Mutating a minibinder against a Thermoprotei VapC toxin

The starting design is a 71-residue minibinder that lays two helices and the loop between them against a type II toxin-antitoxin system VapC family toxin from Thermoprotei. Every structure and binding effect described here is computed rather than measured.

Target sequence: MKVIDASVLAAFIRKEPGWERLVVFVKLCTTIDLAVKEVLNTIWRDYSVRKTISIDQAVRLREILLSMIGINVLIEPEGKYISKGFEIALKTGTTVYDALYIALAAEKNLPLITLDEKQAKASEDVGVKAIIPSV

Starting design: LSKSNKKYVKEKAKDYKRRSKLIVKLLKEDGLFENADDPNVESEEQRDWKIFFKKQGPVFVKKLIEKLAAQ

A model of the two together, with the target as the first chain:
């Protein structure tokens, strides 16, 4: 069991280069509900703004994402981690949004998996092990 | 565990099975697994996902029962 942030989940769903190496982390993971919203918004931008996918592809990616929720991608309510996330954001200089993932990992005593180097540094700065998968 | 909770757990266990099979199907169709276009071939990764969900189903049920018992 590991914590993933939106960067990992989005890269897997959207098949960003190297996404195959994220399979091991997505097969069983936990994250906050904010991650689901971030990934859905990225899919929406791919269709509505970037024009890189069709409507059928956008619907398919949403279907894949939502099928995993509560099965292999276990969702924690962000409200449970608000206070700790705010403290972490103050200590590390990250946003509260990013600090919520670190707060979850800290609370569960689990490593944080992220593709974002600044996120990984902030996590380590508060004693939460961070892993940046090789992509 | 009450009758209504036992029924709820049974329904969630069935839902877990259905949704885990759907995940594997969608991932195959999206090209995650080698030889995804051959319905007669199951890749090693496809098999690994199926085995994982088969083992994880009872864990999901156990945690659901524990959550209901704590209420």

On binder helix 1, Y16, R19 and I23 gather around target I71. R19 also hydrogen bonds to the target's I69 backbone, and I23 reaches target S67 and M68. Further along, binder L26 rests on target E63 and I64, binder L27 meets target F12, and binder E29 and D30 form salt bridges with target R60 and K15, respectively. The binder loop puts L32 against target W19. From helix 2, W49, F52 and F53 together cover target V23, K27, L28, I71 and N72, while binder E45 pairs with target K27.

All mutations are in the binder. Each candidate is built on and compared with the current lead, meaning the best design so far.

The first candidate is D30N, at the end of helix 1, where the aspartate touches target I64 and holds target K15 by both a salt bridge and a backbone hydrogen bond. Predicted binding is stronger, and this becomes the current lead. N30 gives up the salt bridge, keeps the other contacts and hydrogen bonds to target R60. Binder L32 gains contact with target K15 and I64, while binder E45 loses its salt bridge. A neutral amide may let this end of the helix and the loop settle closer, outweighing the lost charge pairs.

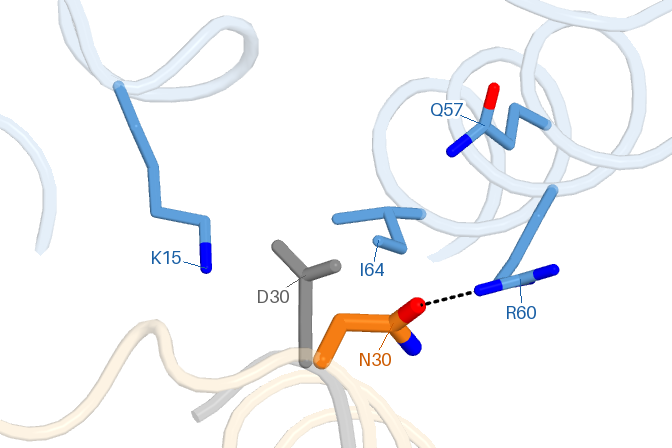
D30N, with the old side chain in gray, the new one in orange, and target K15, Q57, R60 and I64 in blue. Only one of the repeated predictions is pictured each time, with dashes for its possible hydrogen bonds; a bond that most other predictions lack is treated as absent in the text.

Next comes L32Y/Q56R. The loop leucine sits among target F12, K15, W19 and I64, and the helix 2 glutamine only grazes target L28. The candidate is superior by the score, so both mutations join D30N in the current lead. Y32 keeps the leucine's neighbors and adds a hydrogen bond to the target's I13 backbone. R56 lies against target L28, and binder L27 picks up target M68. Tyrosine plausibly suits a greasy pocket with an available backbone group, and arginine has a long aliphatic stem, but this pair alone cannot apportion the credit.

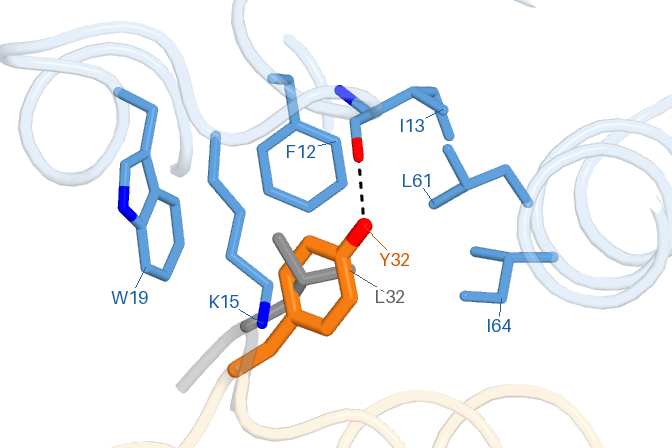
L32Y among target F12, I13, K15, W19, L61 and I64.

F53V removes a helix 2 ring that rests on target I71 and N72. Computed binding goes down, and the mutation is dropped. V53 hardly reaches target I71, and binder W49 now touches target N72. Valine is probably too short to cover this patch, and its beta-branching is also less comfortable in a helix.

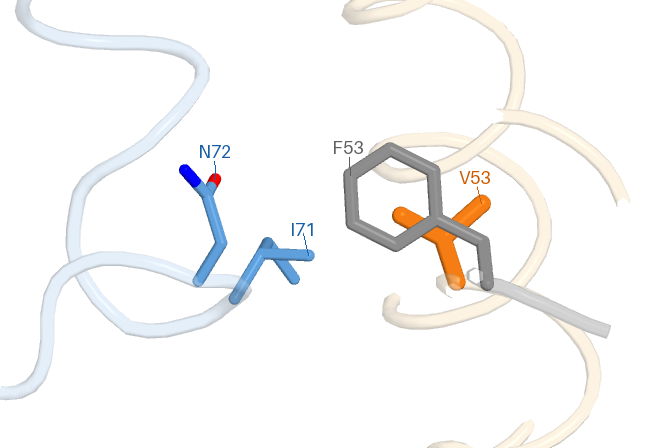
F53V beside target I71 and N72.

R56V shortens the arginine that lies on target L28. Predicted binding is about the same, and the current lead stands. V56 makes no lasting contact with the target, so that contact looks dispensable. This suggests that L32Y supplied most of the earlier pair's gain.

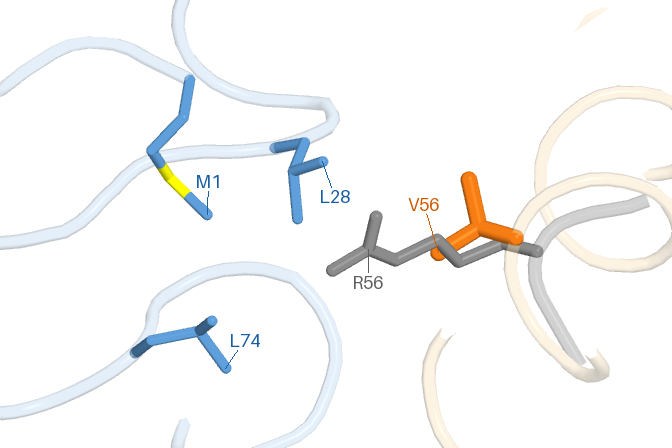
R56V with target M1, L28 and L74.

W49D puts a carboxylate in place of the helix 2 tryptophan that covers target V23 and K27. This candidate is expected to be a far weaker binder and is set aside. The prediction cannot place it reliably on the target, so there are no new contacts to interpret. Trading a broad nonpolar surface for a small charged group is the likely cost.

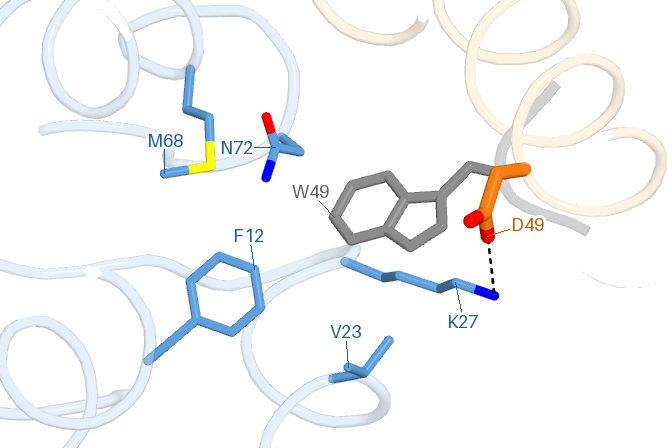
W49D with target F12, V23, K27, M68 and N72.

Back on helix 1, R19F replaces the arginine that touches target I71 and hydrogen bonds to the target's I69 backbone. Computed binding holds roughly level, so R19 stays. F19 still contacts target I71 but cannot make the hydrogen bond. Either that bond contributes little or the ring's packing makes up for it.

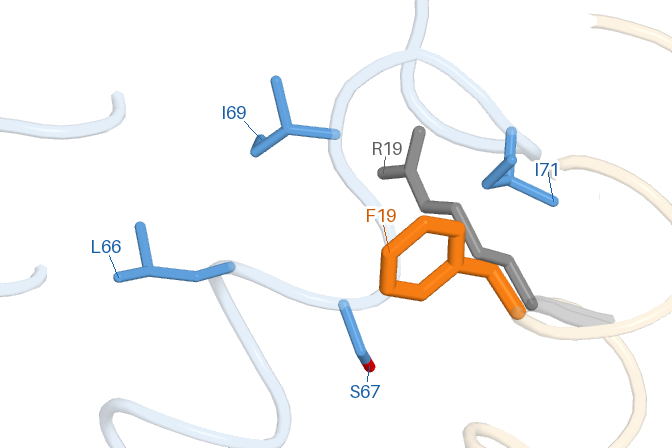
R19F near target L66, S67, I69 and I71.

F52V trims the helix 2 ring lying across target K27 and L28. By the score it is comparable to the current lead, and it is not adopted. V52 keeps only target K27, and binder L27 loses target M68. Meanwhile binder W49 gains target V26 and M68, and binder E45 gains target V23, so repacking by neighbors may offset the smaller side chain.

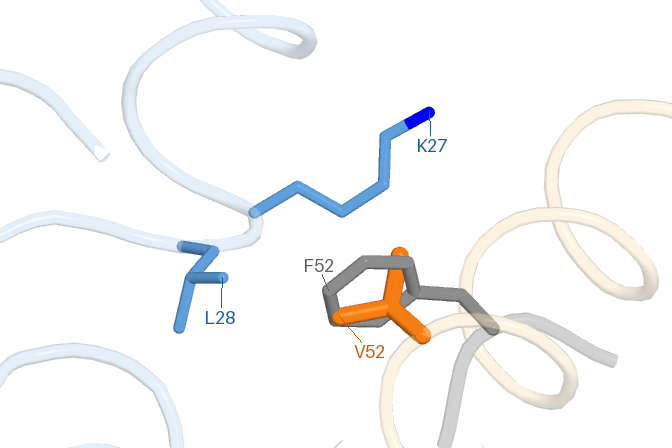
F52V beside target K27 and L28.

W49A cuts the tryptophan over target V23 and K27 down to a methyl group. Predicted binding is far weaker, and W49 is retained. A49 has no consistent hold on the target, and binder L27 loses target M68. Since alanine is uncharged and favors helices, the missing indole seems enough to explain a large loss even without aspartate's charge.

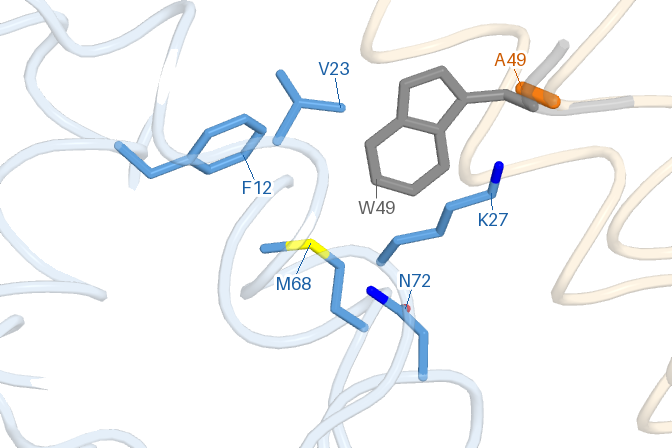
W49A with target F12, V23, K27, M68 and N72.

Y32W enlarges the loop residue that nestles among target F12, K15, W19 and I64 and bonds to the target's I13 backbone. There is little change in predicted binding, and Y32 remains. W32 keeps those four neighbors, adds packing with target I13 and L61, and hydrogen bonds to the target's F12 backbone instead. The pocket appears to accept either aromatic donor, with no evident reward for the extra contacts.

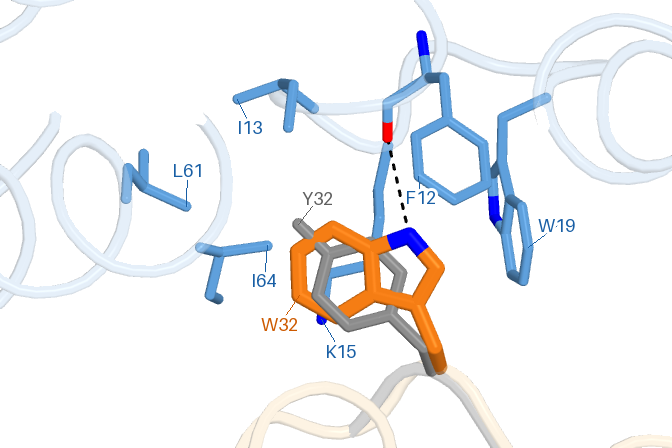
Y32W among target F12, I13, K15, W19, L61 and I64.

W49I swaps the indole on target V23 and K27 for a branched aliphatic chain. Computed binding goes down sharply, leaving the current lead in place. I49 touches target V23 but no longer K27, while binder Y32 gains packing with target I13. Hydrophobicity alone seems insufficient here. All three replacements fit the idea that this position needs a broad side chain spanning both the valine and the lysine.

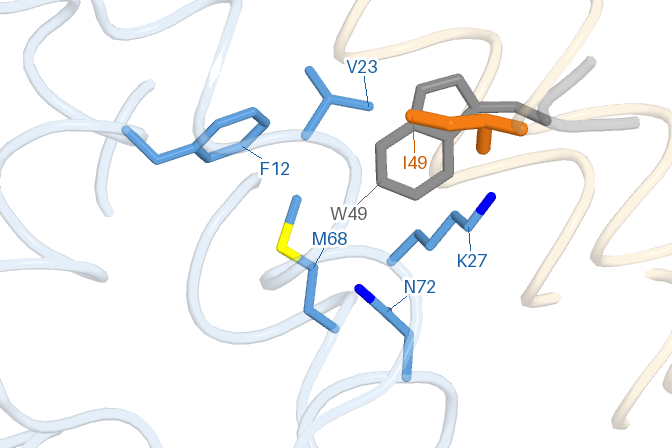
W49I with target F12, V23, K27, M68 and N72.

N30Q lengthens an amide that, in the current lead, lies against target R60 and I64 and has a backbone hydrogen bond to target K15. The candidate is expected to bind about equally well and is not carried forward. Q30 makes the same contacts, which suggests room for either neutral amide.

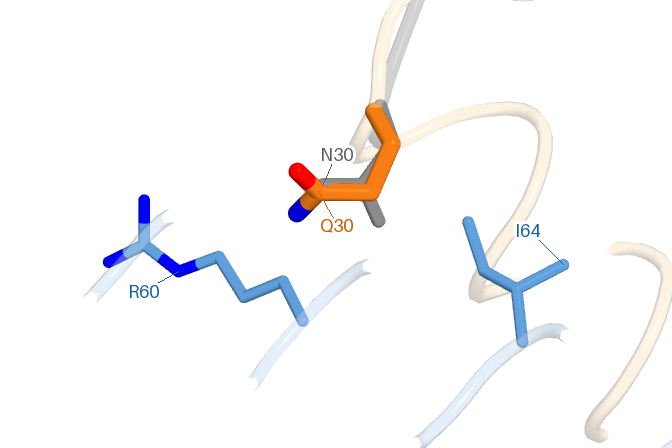
N30Q beside target R60 and I64.

Y16F/E42P removes the hydroxyl from a helix 1 tyrosine on target I71 and replaces a loop glutamate that has no regular target partner. Predicted binding is essentially unchanged, and neither mutation is kept. F16 still meets target I71, and P42 stays out of the interface. The ring is probably all that this contact requires.

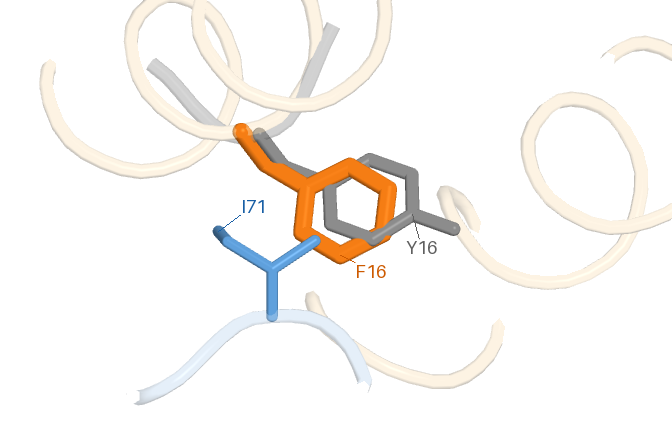
Y16F beside target I71.

D48I/F53H changes two helix 2 residues, an aspartate that brushes target K27 and the phenylalanine on target I71 and N72. The pair is far inferior by the score and is discarded. I48 and H53 keep the same partners, so the contacts do not explain the drop. A polar imidazole may suit target I71 poorly, or losing a negative charge near target K27 may hurt, but neither mutation is tested alone.

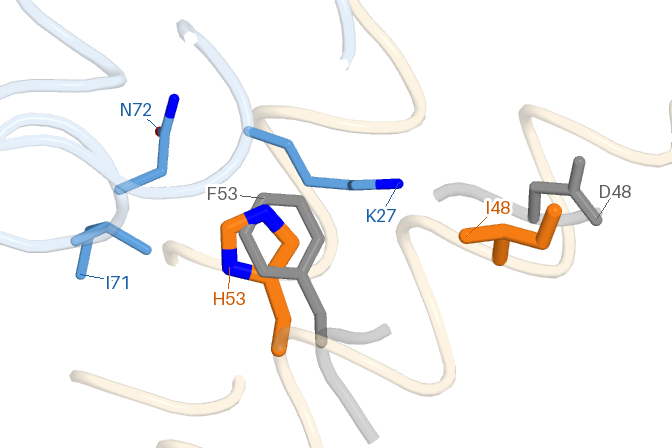
F53H and D48I with target K27, I71 and N72.

F52Y/F53L alters adjacent rings, the first on target K27 and L28 and the second on target I71 and N72. Computed binding scarcely moves, and both phenylalanines stay. Y52 keeps its partners, while L53 only skims its own. Given the F53V result, leucine's extra length or better helix propensity may suffice, or Y52 may be compensating.

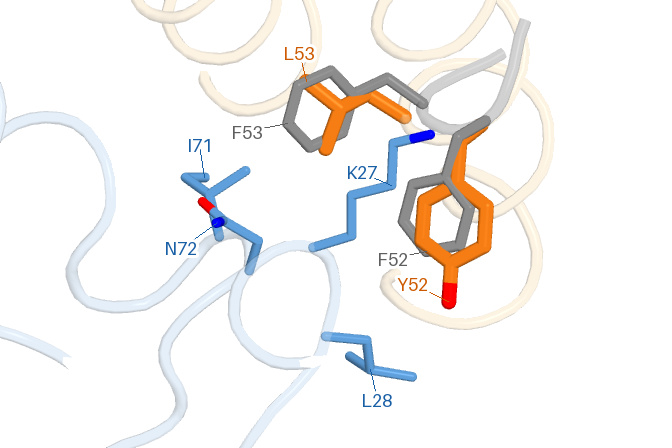
F52Y and F53L with target K27, L28, I71 and N72.

L27Y introduces a ring on helix 1 where leucine touches target F12 and M68. The score puts it about level with the current lead, which keeps L27. Y27 holds both contacts and reaches target I64, and binder Y32 gains packing with target I13. There seems to be space for a larger residue but little benefit in filling it.

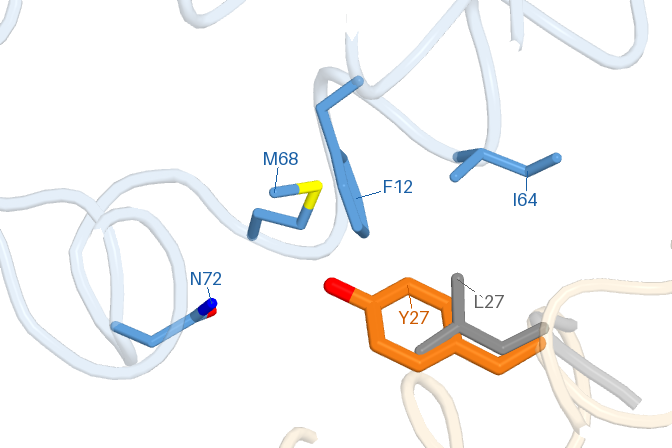
L27Y among target F12, I64, M68 and N72.

I23V/R56E shortens the helix 1 isoleucine against target S67, M68 and I71, and reverses the charge of the arginine on target L28. Predicted binding is similar, so the current lead is unchanged. V23 loses target I71 but keeps the other two, and E56 makes only glancing contact with target L28. The tolerance may arise because other binder residues also cover target I71, and it agrees with R56V in suggesting that position 56 matters little.

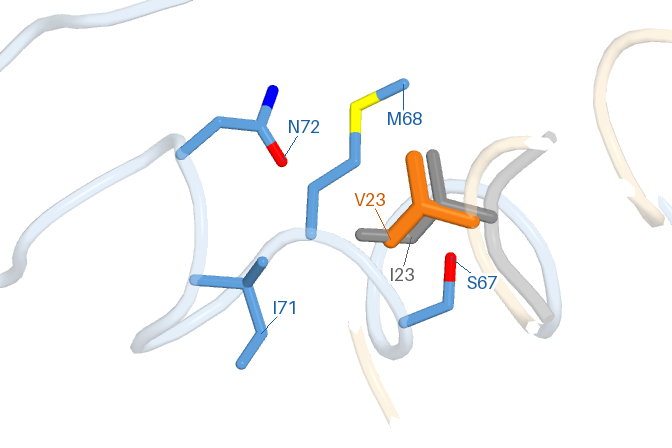
I23V with target S67, M68, I71 and N72.

I23T puts a hydroxyl where that same isoleucine meets target S67, M68 and I71. Computed binding stays about where it was, and I23 is retained. T23 hydrogen bonds to both the side chain and the backbone of target S67, keeps target M68 and loses target I71. Binder R19 gains a hydrogen bond to the target's L66 backbone, while binder L27 loses target M68. The new polar bonds may just balance the lost packing.

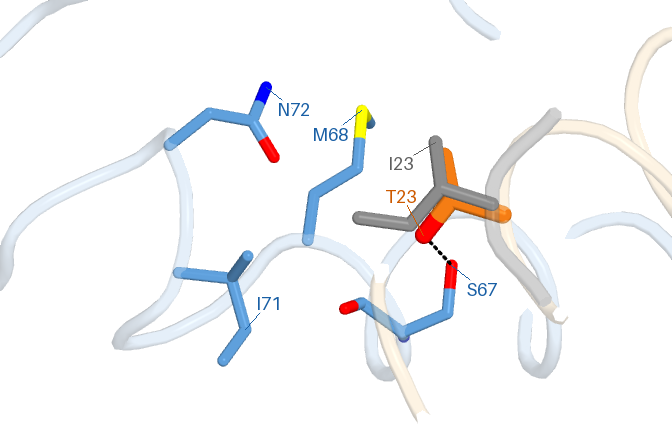
I23T with target S67, M68, I71 and N72.

The best design overall is D30N/L32Y/Q56R. It is expected to be a far stronger binder than the starting design, and its interface is predicted with confidence.

Final design: LSKSNKKYVKEKAKDYKRRSKLIVKLLKENGYFENADDPNVESEEQRDWKIFFKKRGPVFVKKLIEKLAAQ

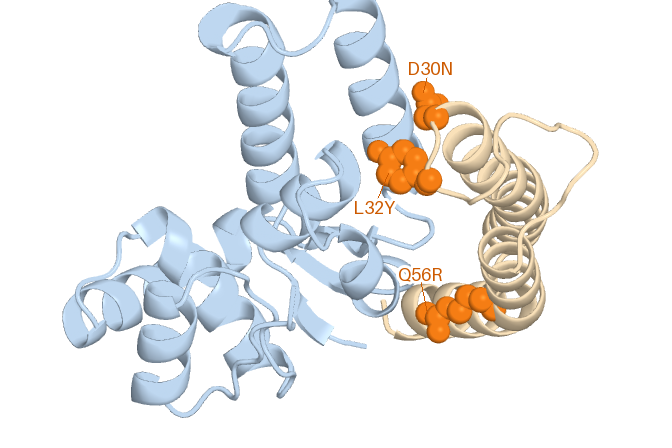
The final complex, with the target in pale blue, the binder in pale orange and the side chains that differ from the start as orange spheres.

Against this target, the predictions favor aromatic anchors at binder positions 49 and 32. Position 49 wants tryptophan across target V23 and K27. Position 32 does well with tyrosine or tryptophan, which fill the pocket at target F12, K15, W19 and I64 while hydrogen bonding to the target backbone. Nearby, position 30 favors a neutral amide over aspartate. Position 53 favors a sizable hydrophobic residue facing target I71 and N72, either phenylalanine or, at least alongside Y52, leucine.

Binder positions 16, 19, 23, 27, 52 and 56 line the rest of the interface and tolerate the substitutions tried, though added contacts there bring no clear predicted gain. The changes the predictions disfavor are a small, acidic or aliphatic replacement for W49, valine at position 53, and the combination D48I/F53H.